# Editing a minibinder against KDPG and KHG aldolase

The target is KDPG and KHG aldolase from fabids.

Target sequence: MQILSAYEAGAKIVKVYPVSALGGIRYISALKKPFPQIPLVASQGITIDSIGEYILQGASSVVLSDAIFDKEAIAEYNFEKIFKLAHSAALLGNKAVKR

Starting binder sequence: GGPFVQKNGIVITVFKLNGDVIFTVSFPKDQDVDPDDVKRALRKKIPNAELEKEKEDDDLYMFMFRAKDGDEDDVTDAVIEVMADLFGFDFFPN

In silico complex, binder last:
């Protein structure tokens, strides 16, 4: 109901938040059945290990938080390490798209 | 997927760091989207954002920005809007 209302109001993409509390990957796949035409962004509680499956099950994009990073890297402003981890996440998303 | 599904593989990271918001965005090269347009649109939408790092692989581009005094939720929504606009999410009925 809310997803269709947002799309009808002119949204180009719909953010599903908090996705992990709503059922995670299973919720995304369930939403894509009646609404295959609505692009979805999955946000909240996504782990590096789950990125690929979110995309395979129909999320167009995923949003990750600091929870996937080493707390020390965050506290020390170690942007090189943060960037490497974000890049590893990006590679997982790209791999899922290519399958 | 069928003709109604479009997978773009956009991966976004957004988190707060001592009053700043750090965000990354990655996207595939094969989407006919110029990476300079992505950087330009992000800086226009989030004018307090500065580019910190960038990387180009064989198959993807990735950028990291720092937005001083940013709000995490506002930045997240702004990044999603920019990427949706540039990647043209469309409906394809058959």
């Amino acid at each position: 109901m809310q997803i269709l209302s947002a799309y009808e109001a002119g949204a180009k993409i719909v953010k599903v938040y908090p996705v992990s509390a709503l059922g995670g990957i299973r919720y995304i796949s369930a939403l894509k059945k009646p609404f295959p035409q609505i692009p979805l962004v999955a946000s909240q509680g996504i782990t590096i290990d789950s990125i690929g499956e979110y995309i395979l099950q129909g999320a167009s994009s995923v949003v990750l938080s600091d929870a996937i990073f080493d707390k020390e890297a965050i506290a020390e402003y170690n942007f090189e390490k943060i960037f490497k981890l974000a890049h590893s996440a990006a590679l997982l998303g790209n791999k899922a798209v290519k399958r | 997927g069928g003709p109604f599904v479009q997978k773009n593989g956009i991966v976004i990271t957004v988190f707060k760091l001592n009053g700043d918001v750090i965000f990354t965005v990655s996207f595939p090269k094969d989407q006919d989207v110029d990476p300079d347009d992505v950087k330009r649109a992000l800086r226009k939408k989030i004018p307090n954002a500065e580019l910190e790092k960038e990387k180009e692989d064989d198959d993807l581009y990735m950028f990291m920005f720092r937005a001083k005094d940013g709000d995490e939720d506002d930045v997240t929504d702004a990044v999603i809007e920019v990427m949706a606009d540039l990647f043209g999410f469309d409906f394809f009925p058959n």

All structures and effects on binding described here come from computation, not from experiment.

## The binder's sheet and flanking loops

Round 1 makes K53→R in the binder's third strand and ties with the starting design in silico. Lysine lies against target F79, E80 and F83, while arginine keeps the aromatic neighbors and loses E80. Both offer a long, positively charged side chain, which may explain the tie. The starting design remains the parent, the best design so far, and only edits that outperform it are carried forward.

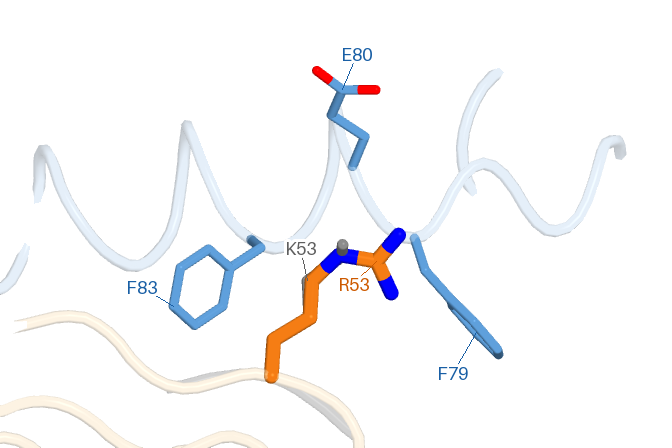
K53→R beside target F79, E80 and F83, with the old side chain gray, the new one orange and target residues blue. Each close-up shows one of several predicted models, with close polar atoms joined by dashes; the description keeps to bonds found in a majority of the models.

Round 2 combines G9→S and F89→V in loops with I80→V in the second helix, and the result is level with the parent. Serine trades glycine's backbone hydrogen bond to target S60 for contact with target G93 and V97. Both valines reach less far: binder V80 keeps target V41 but not K15 or V63, and binder V89 lets go of target I13 and P39. Gains and losses may cancel.

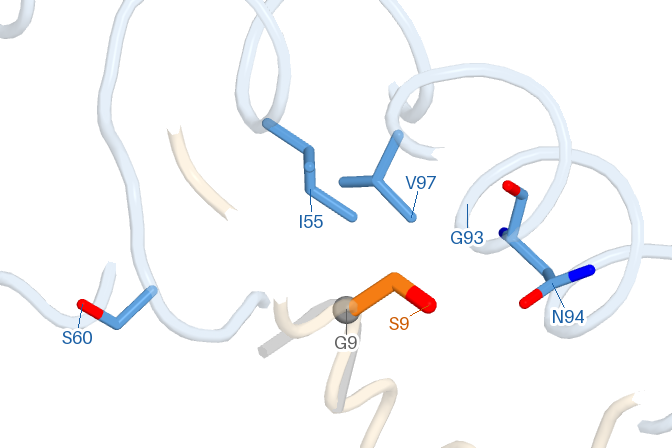
G9→S with target I55, S60, G93, N94 and V97.

In round 3, K7→L, L17→I and E52→R together match the parent. Binder loop residue 7 stays on target I55 and exchanges L56 for G58. In the first strand, binder I17 holds target I74 and Y77 but loses F79, and position 52 in the third strand gives up its faint touch on that ring. Reshaping position 17 seems tolerable when it stays hydrophobic.

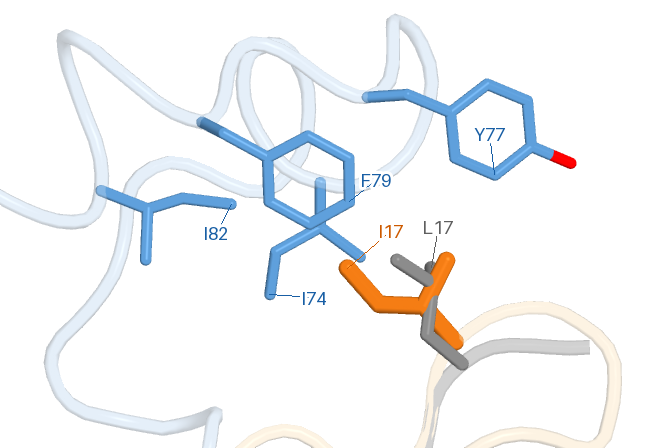
L17→I among target I74, Y77, F79 and I82.

Round 4 tries F15→Q in the first strand, with no appreciable change in silico. The phenylalanine sits among target D66, F69, I74 and I82, of which glutamine retains F69 and I74. Although this patch is largely hydrophobic, it apparently does not require an aromatic ring.

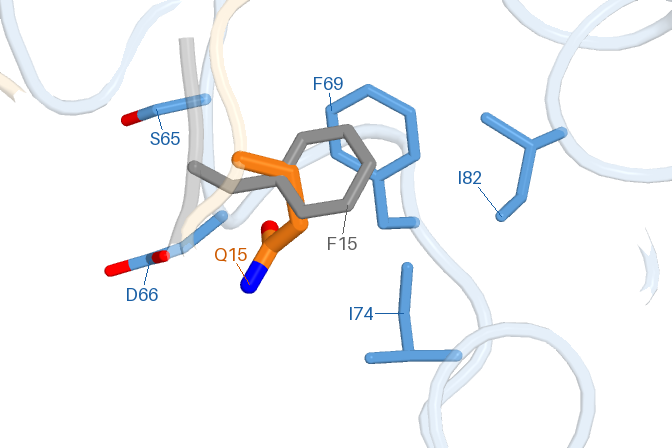
F15→Q with target S65, D66, F69, I74 and I82.

Round 5 brings F15→M, I22→L and F89→L, and this design outperforms the parent in silico. Methionine keeps target D66, F69 and I82 while releasing I74. From the second strand, binder L22 now reaches target I82 as well as F79, and binder L89 keeps target P39 while moving from I13 to K12.

Binder V14 also gains a backbone hydrogen bond to target D66, extending the pairing between the two proteins' strands. Against that, some nearby packing is lost and binder E72 approaches the like charge of target D66. Flexible methionine and a reshaped neighbor may let the sheet settle better, but no single edit can take the credit. All three enter the new parent.

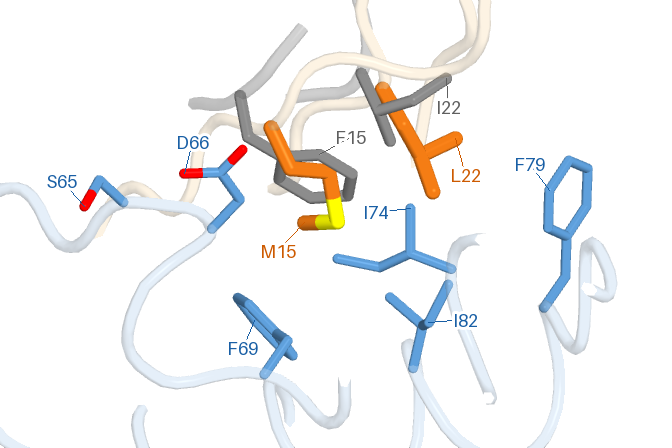
F15→M and I22→L with target S65, D66, F69, I74, F79 and I82.

## Loops at the rim

Round 6, F92→T near the binder's C terminus, comes out even with the parent. The ring rests on target G10 and A11, whereas threonine finds no lasting partner. Binder K7 also slips off target I55 and L56, suggesting that these peripheral contacts contribute little.

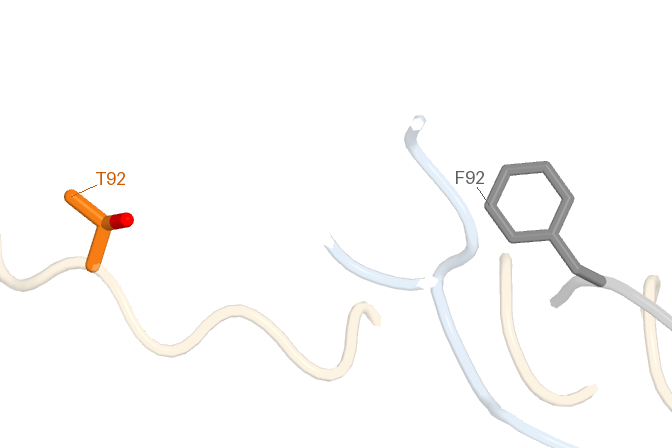
F92→T, with the old binder overlaid on the new pose and no target residue near enough to draw.

The loop edit D59→Q in round 7 neither outperforms nor underperforms the parent. Aspartate lies against target K98, and the neutral amide instead hydrogen bonds to target N94. One polar contact appears to stand in for another.

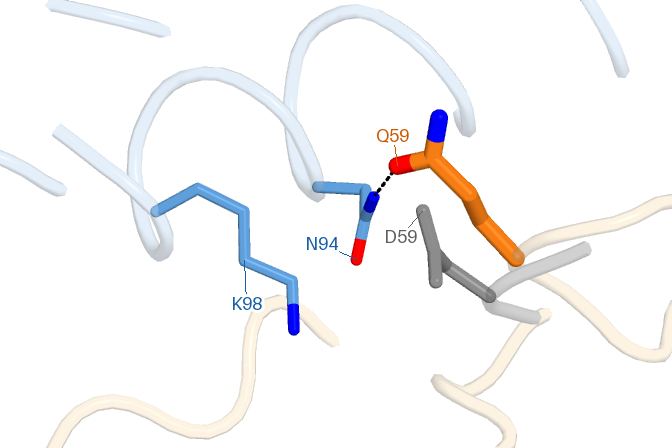
D59→Q near target N94 and K98.

With K7→F, round 8 outperforms the parent in silico. Lysine leans on target I55 and L56, but phenylalanine occupies a different site, against target I13, S60 and S61, with a backbone hydrogen bond to S60. Binder I10 gains backbone hydrogen bonds to target S60 and S61, while binder N8 loses its own to S60.

This edit stands alone, so the gain belongs to it. A likely reason is that the ring covers nonpolar surface at target I13 and steadies the start of the paired strand. Binder F7 is carried forward.

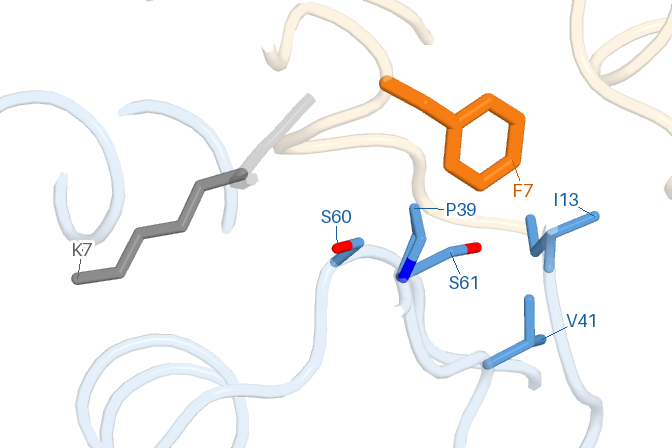
K7→F with target I13, P39, V41, S60 and S61, the old binder overlaid on the new pose.

## The second helix and the paired strand

Round 9 places T76→E in the second helix and performs on a par with the parent. Glutamate preserves threonine's contact with target V63 and adds a salt bridge to target K15 and a hydrogen bond to S43. The added contacts bring no evident benefit, perhaps because stripping water from a carboxylate costs about as much as they return.

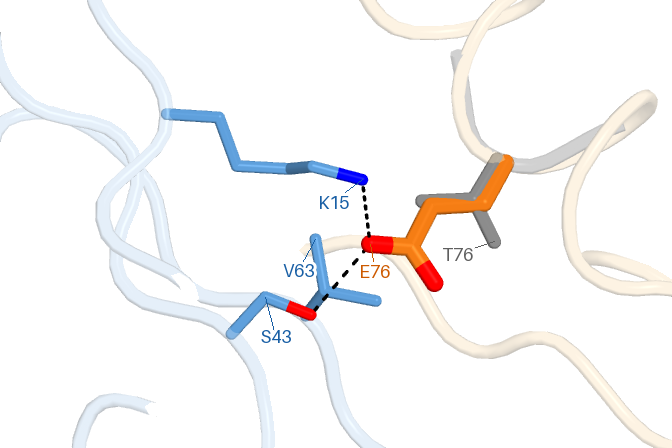
T76→E with target K15, S43 and V63.

I12→W, in the first strand, gives a tie in round 10. The backbone hydrogen bonds to target V62 and L64 survive, but tryptophan loses isoleucine's packing against target V63. Along the strand, binder V11 gains target I51 and L64, while binder V14 loses its bond to target D66. The strand seems to accommodate the bulk by redistributing its contacts.

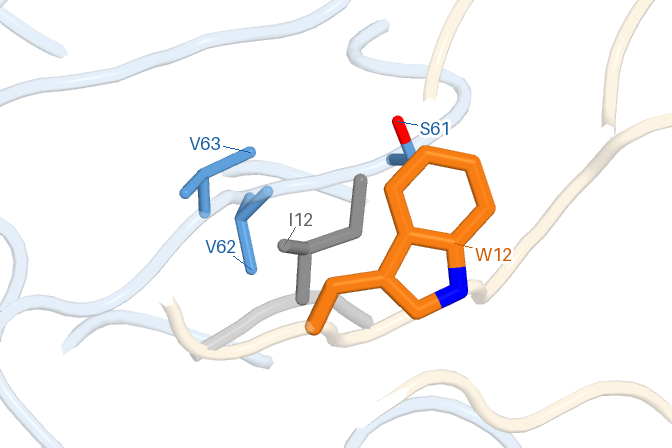
I12→W beside target S61, V62 and V63.

Round 11 makes A84→V in the second helix and underperforms the parent in silico. Alanine only grazes target I13; valine presses against both K12 and I13, and binder D85 gains a salt bridge to target K12. However, the backbone hydrogen bonds that binder F7 and I10 acquired in round 8 disappear. The branched side chain may crowd the area where binder F7 also meets target I13, and valine is less suited to a helix. Alanine stays.

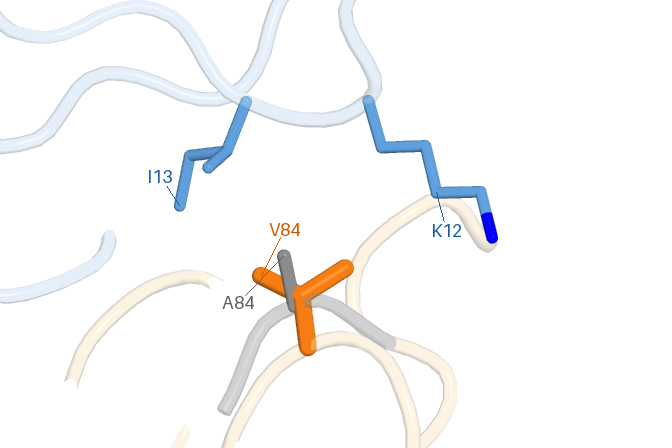
A84→V against target K12 and I13.

## The sheet face over the target helix

In round 12, E52→D in the third strand leaves performance essentially unchanged. Glutamate lies against target F79, which the shorter aspartate scarcely reaches. With the charge conserved, this suggests that the extra reach matters little.

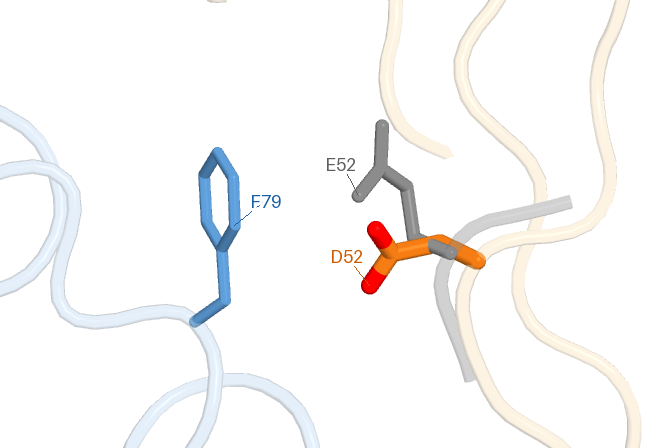
E52→D next to target F79.

Round 13 introduces L60→F in the fourth strand and matches the parent in silico. The ring keeps leucine's contacts with target A90, L91 and N94 and adds H87, while binder D57 stops packing against that histidine. There is evidently room for a larger hydrophobe, without a net reward.

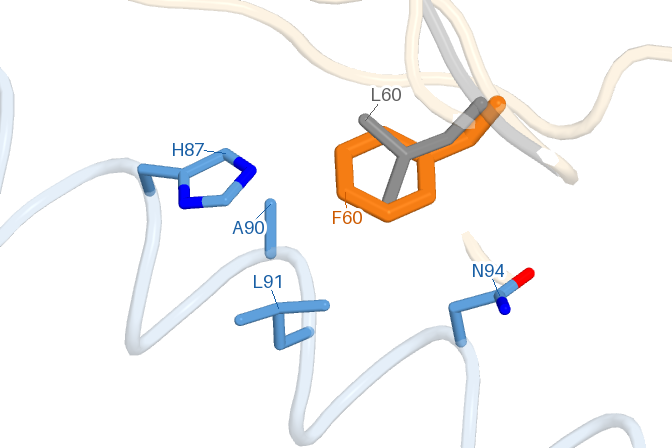
L60→F with target H87, A90, L91 and N94.

R66→Q, further along the same strand, draws level in round 14. Both side chains rest against target F79. The contact probably relies on their methylene groups more than on arginine's positive charge.

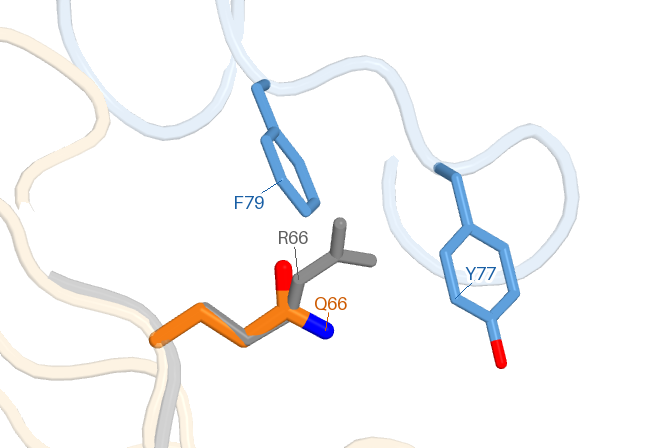
R66→Q near target Y77 and F79.

Round 15 tests T24→S in the second strand, and the design holds even with the parent. Threonine sits against target A86, and without the methyl group serine only brushes it. Binder T13 picks up contact with the same alanine, possibly compensating.

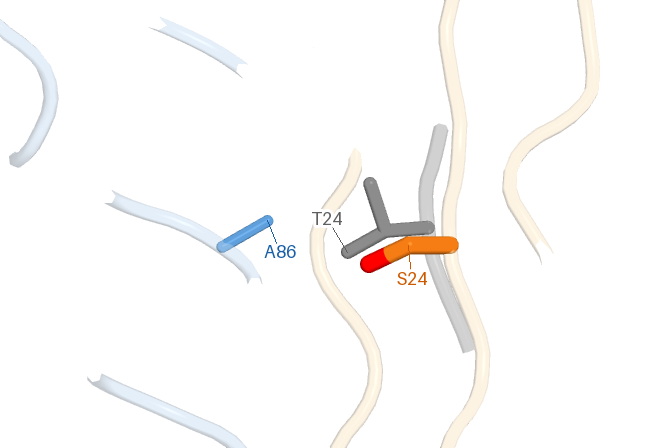
T24→S opposite target A86.

Round 16 combines L17→D, K53→F and K55→D, and it underperforms the parent by a wide margin in silico. Binder D17 keeps target F79 but loses I74 and Y77, and neighboring binder N18 loses its hydrogen bond to that tyrosine. In the third strand, binder F53 still touches target F79, E80 and F83 but cannot form the salt bridge to E80. Binder D55 retains target F83 and loses H87.

Placing short, charged carboxylates against hydrophobic surface is a plausible cause, as is removing positive charge near target E80. The edits come together, so their shares cannot be separated, and none is kept.

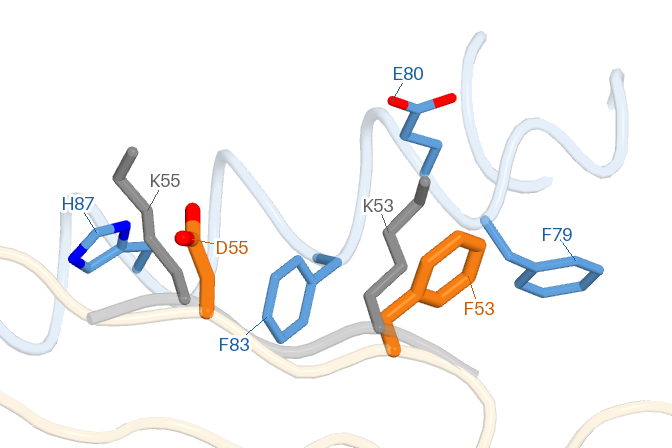
K53→F and K55→D with target F79, E80, F83 and H87.

## The tail and the third and fourth strands

Round 17 makes F92→I in the tail and ties with the parent. In the current parent the phenylalanine has no persistent target contact, while isoleucine reaches target A6. Taken with the threonine of round 6, this suggests that position 92 has little influence.

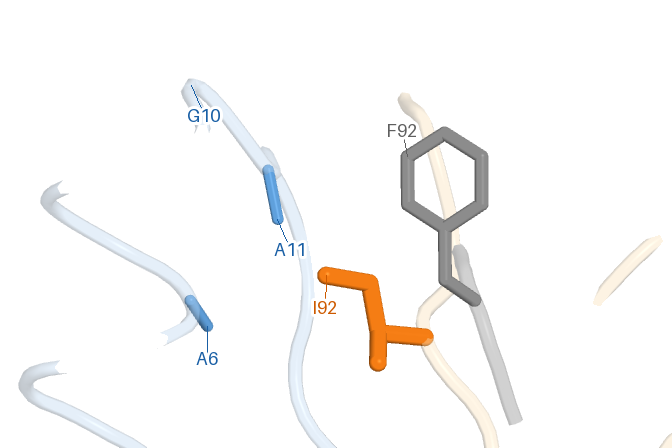
F92→I with target A6, G10 and A11.

E52→Y in round 18 performs much like the parent in silico. Tyrosine lies against target F79 as glutamate does, while binder K53 loses its packing against target F79 and E80. Acidic, basic and aromatic replacements have now all appeared at position 52 without shifting the outcome.

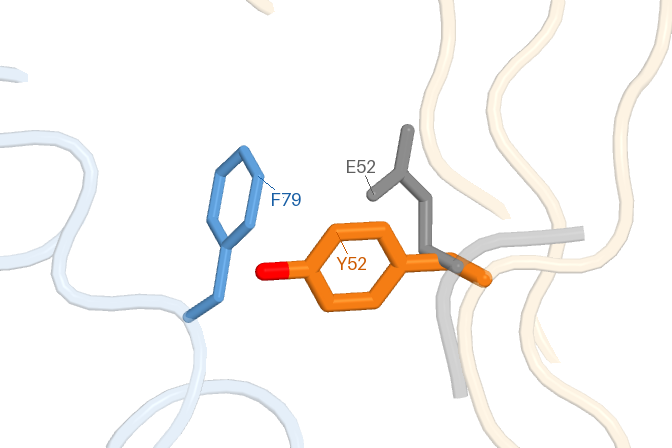
E52→Y beside target F79.

Round 19 puts M62→S in the fourth strand and comes out level with the parent. Methionine spans target F83, A86 and H87; serine loses A86, keeps the others and hydrogen bonds to H87. That bond may offset the smaller nonpolar surface, although contacts also shift along the binder's first strand.

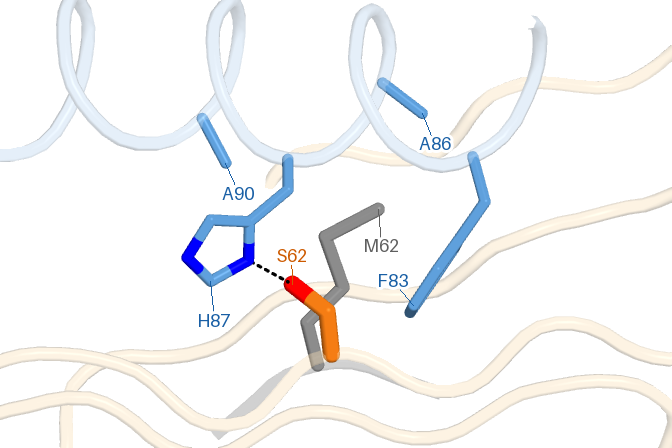
M62→S with target F83, A86, H87 and A90.

## The whole interface

The best design is the one from round 8, carrying K7→F, F15→M, I22→L and F89→L. It outperforms the starting design in silico, and its interface is predicted with confidence.

Final binder sequence: GGPFVQFNGIVITVMKLNGDVLFTVSFPKDQDVDPDDVKRALRKKIPNAELEKEKEDDDLYMFMFRAKDGDEDDVTDAVIEVMADLFGLDFFPN

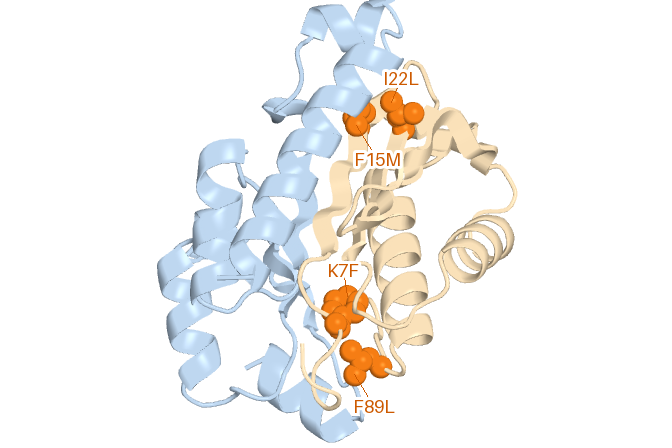
The final complex, with the target pale blue, the binder pale orange and side chains that differ from the start as orange spheres.

The predictions favor a binder that pairs a strand with the target, using the backbone of binder residues 9 to 14 along target S60 to D66. At one end, they favor phenylalanine over lysine at binder position 7, against target I13, S60 and S61, with a small alanine at position 84. At the other, they favor nonpolar side chains: binder M15, L17 and L22 together cover target F69, I74, Y77, F79 and I82. The support for binder M15, L22 and L89 applies to them as a set, and glutamine is also tolerated at 15.

Over the target helix, the best model keeps long lysines at binder positions 53 and 55, which lie along target F83, with binder K53 also pairing with target E80. Binder positions 24, 52, 59, 60, 62, 66, 76 and 92 accept the substitutions tried without clear gain or loss. The predictions disfavor valine at 84, and most strongly the combination of aspartates at 17 and 55 with phenylalanine at 53. Extra side-chain contacts often leave predicted binding unchanged, whereas both improvements come with added backbone hydrogen bonding along the paired strand.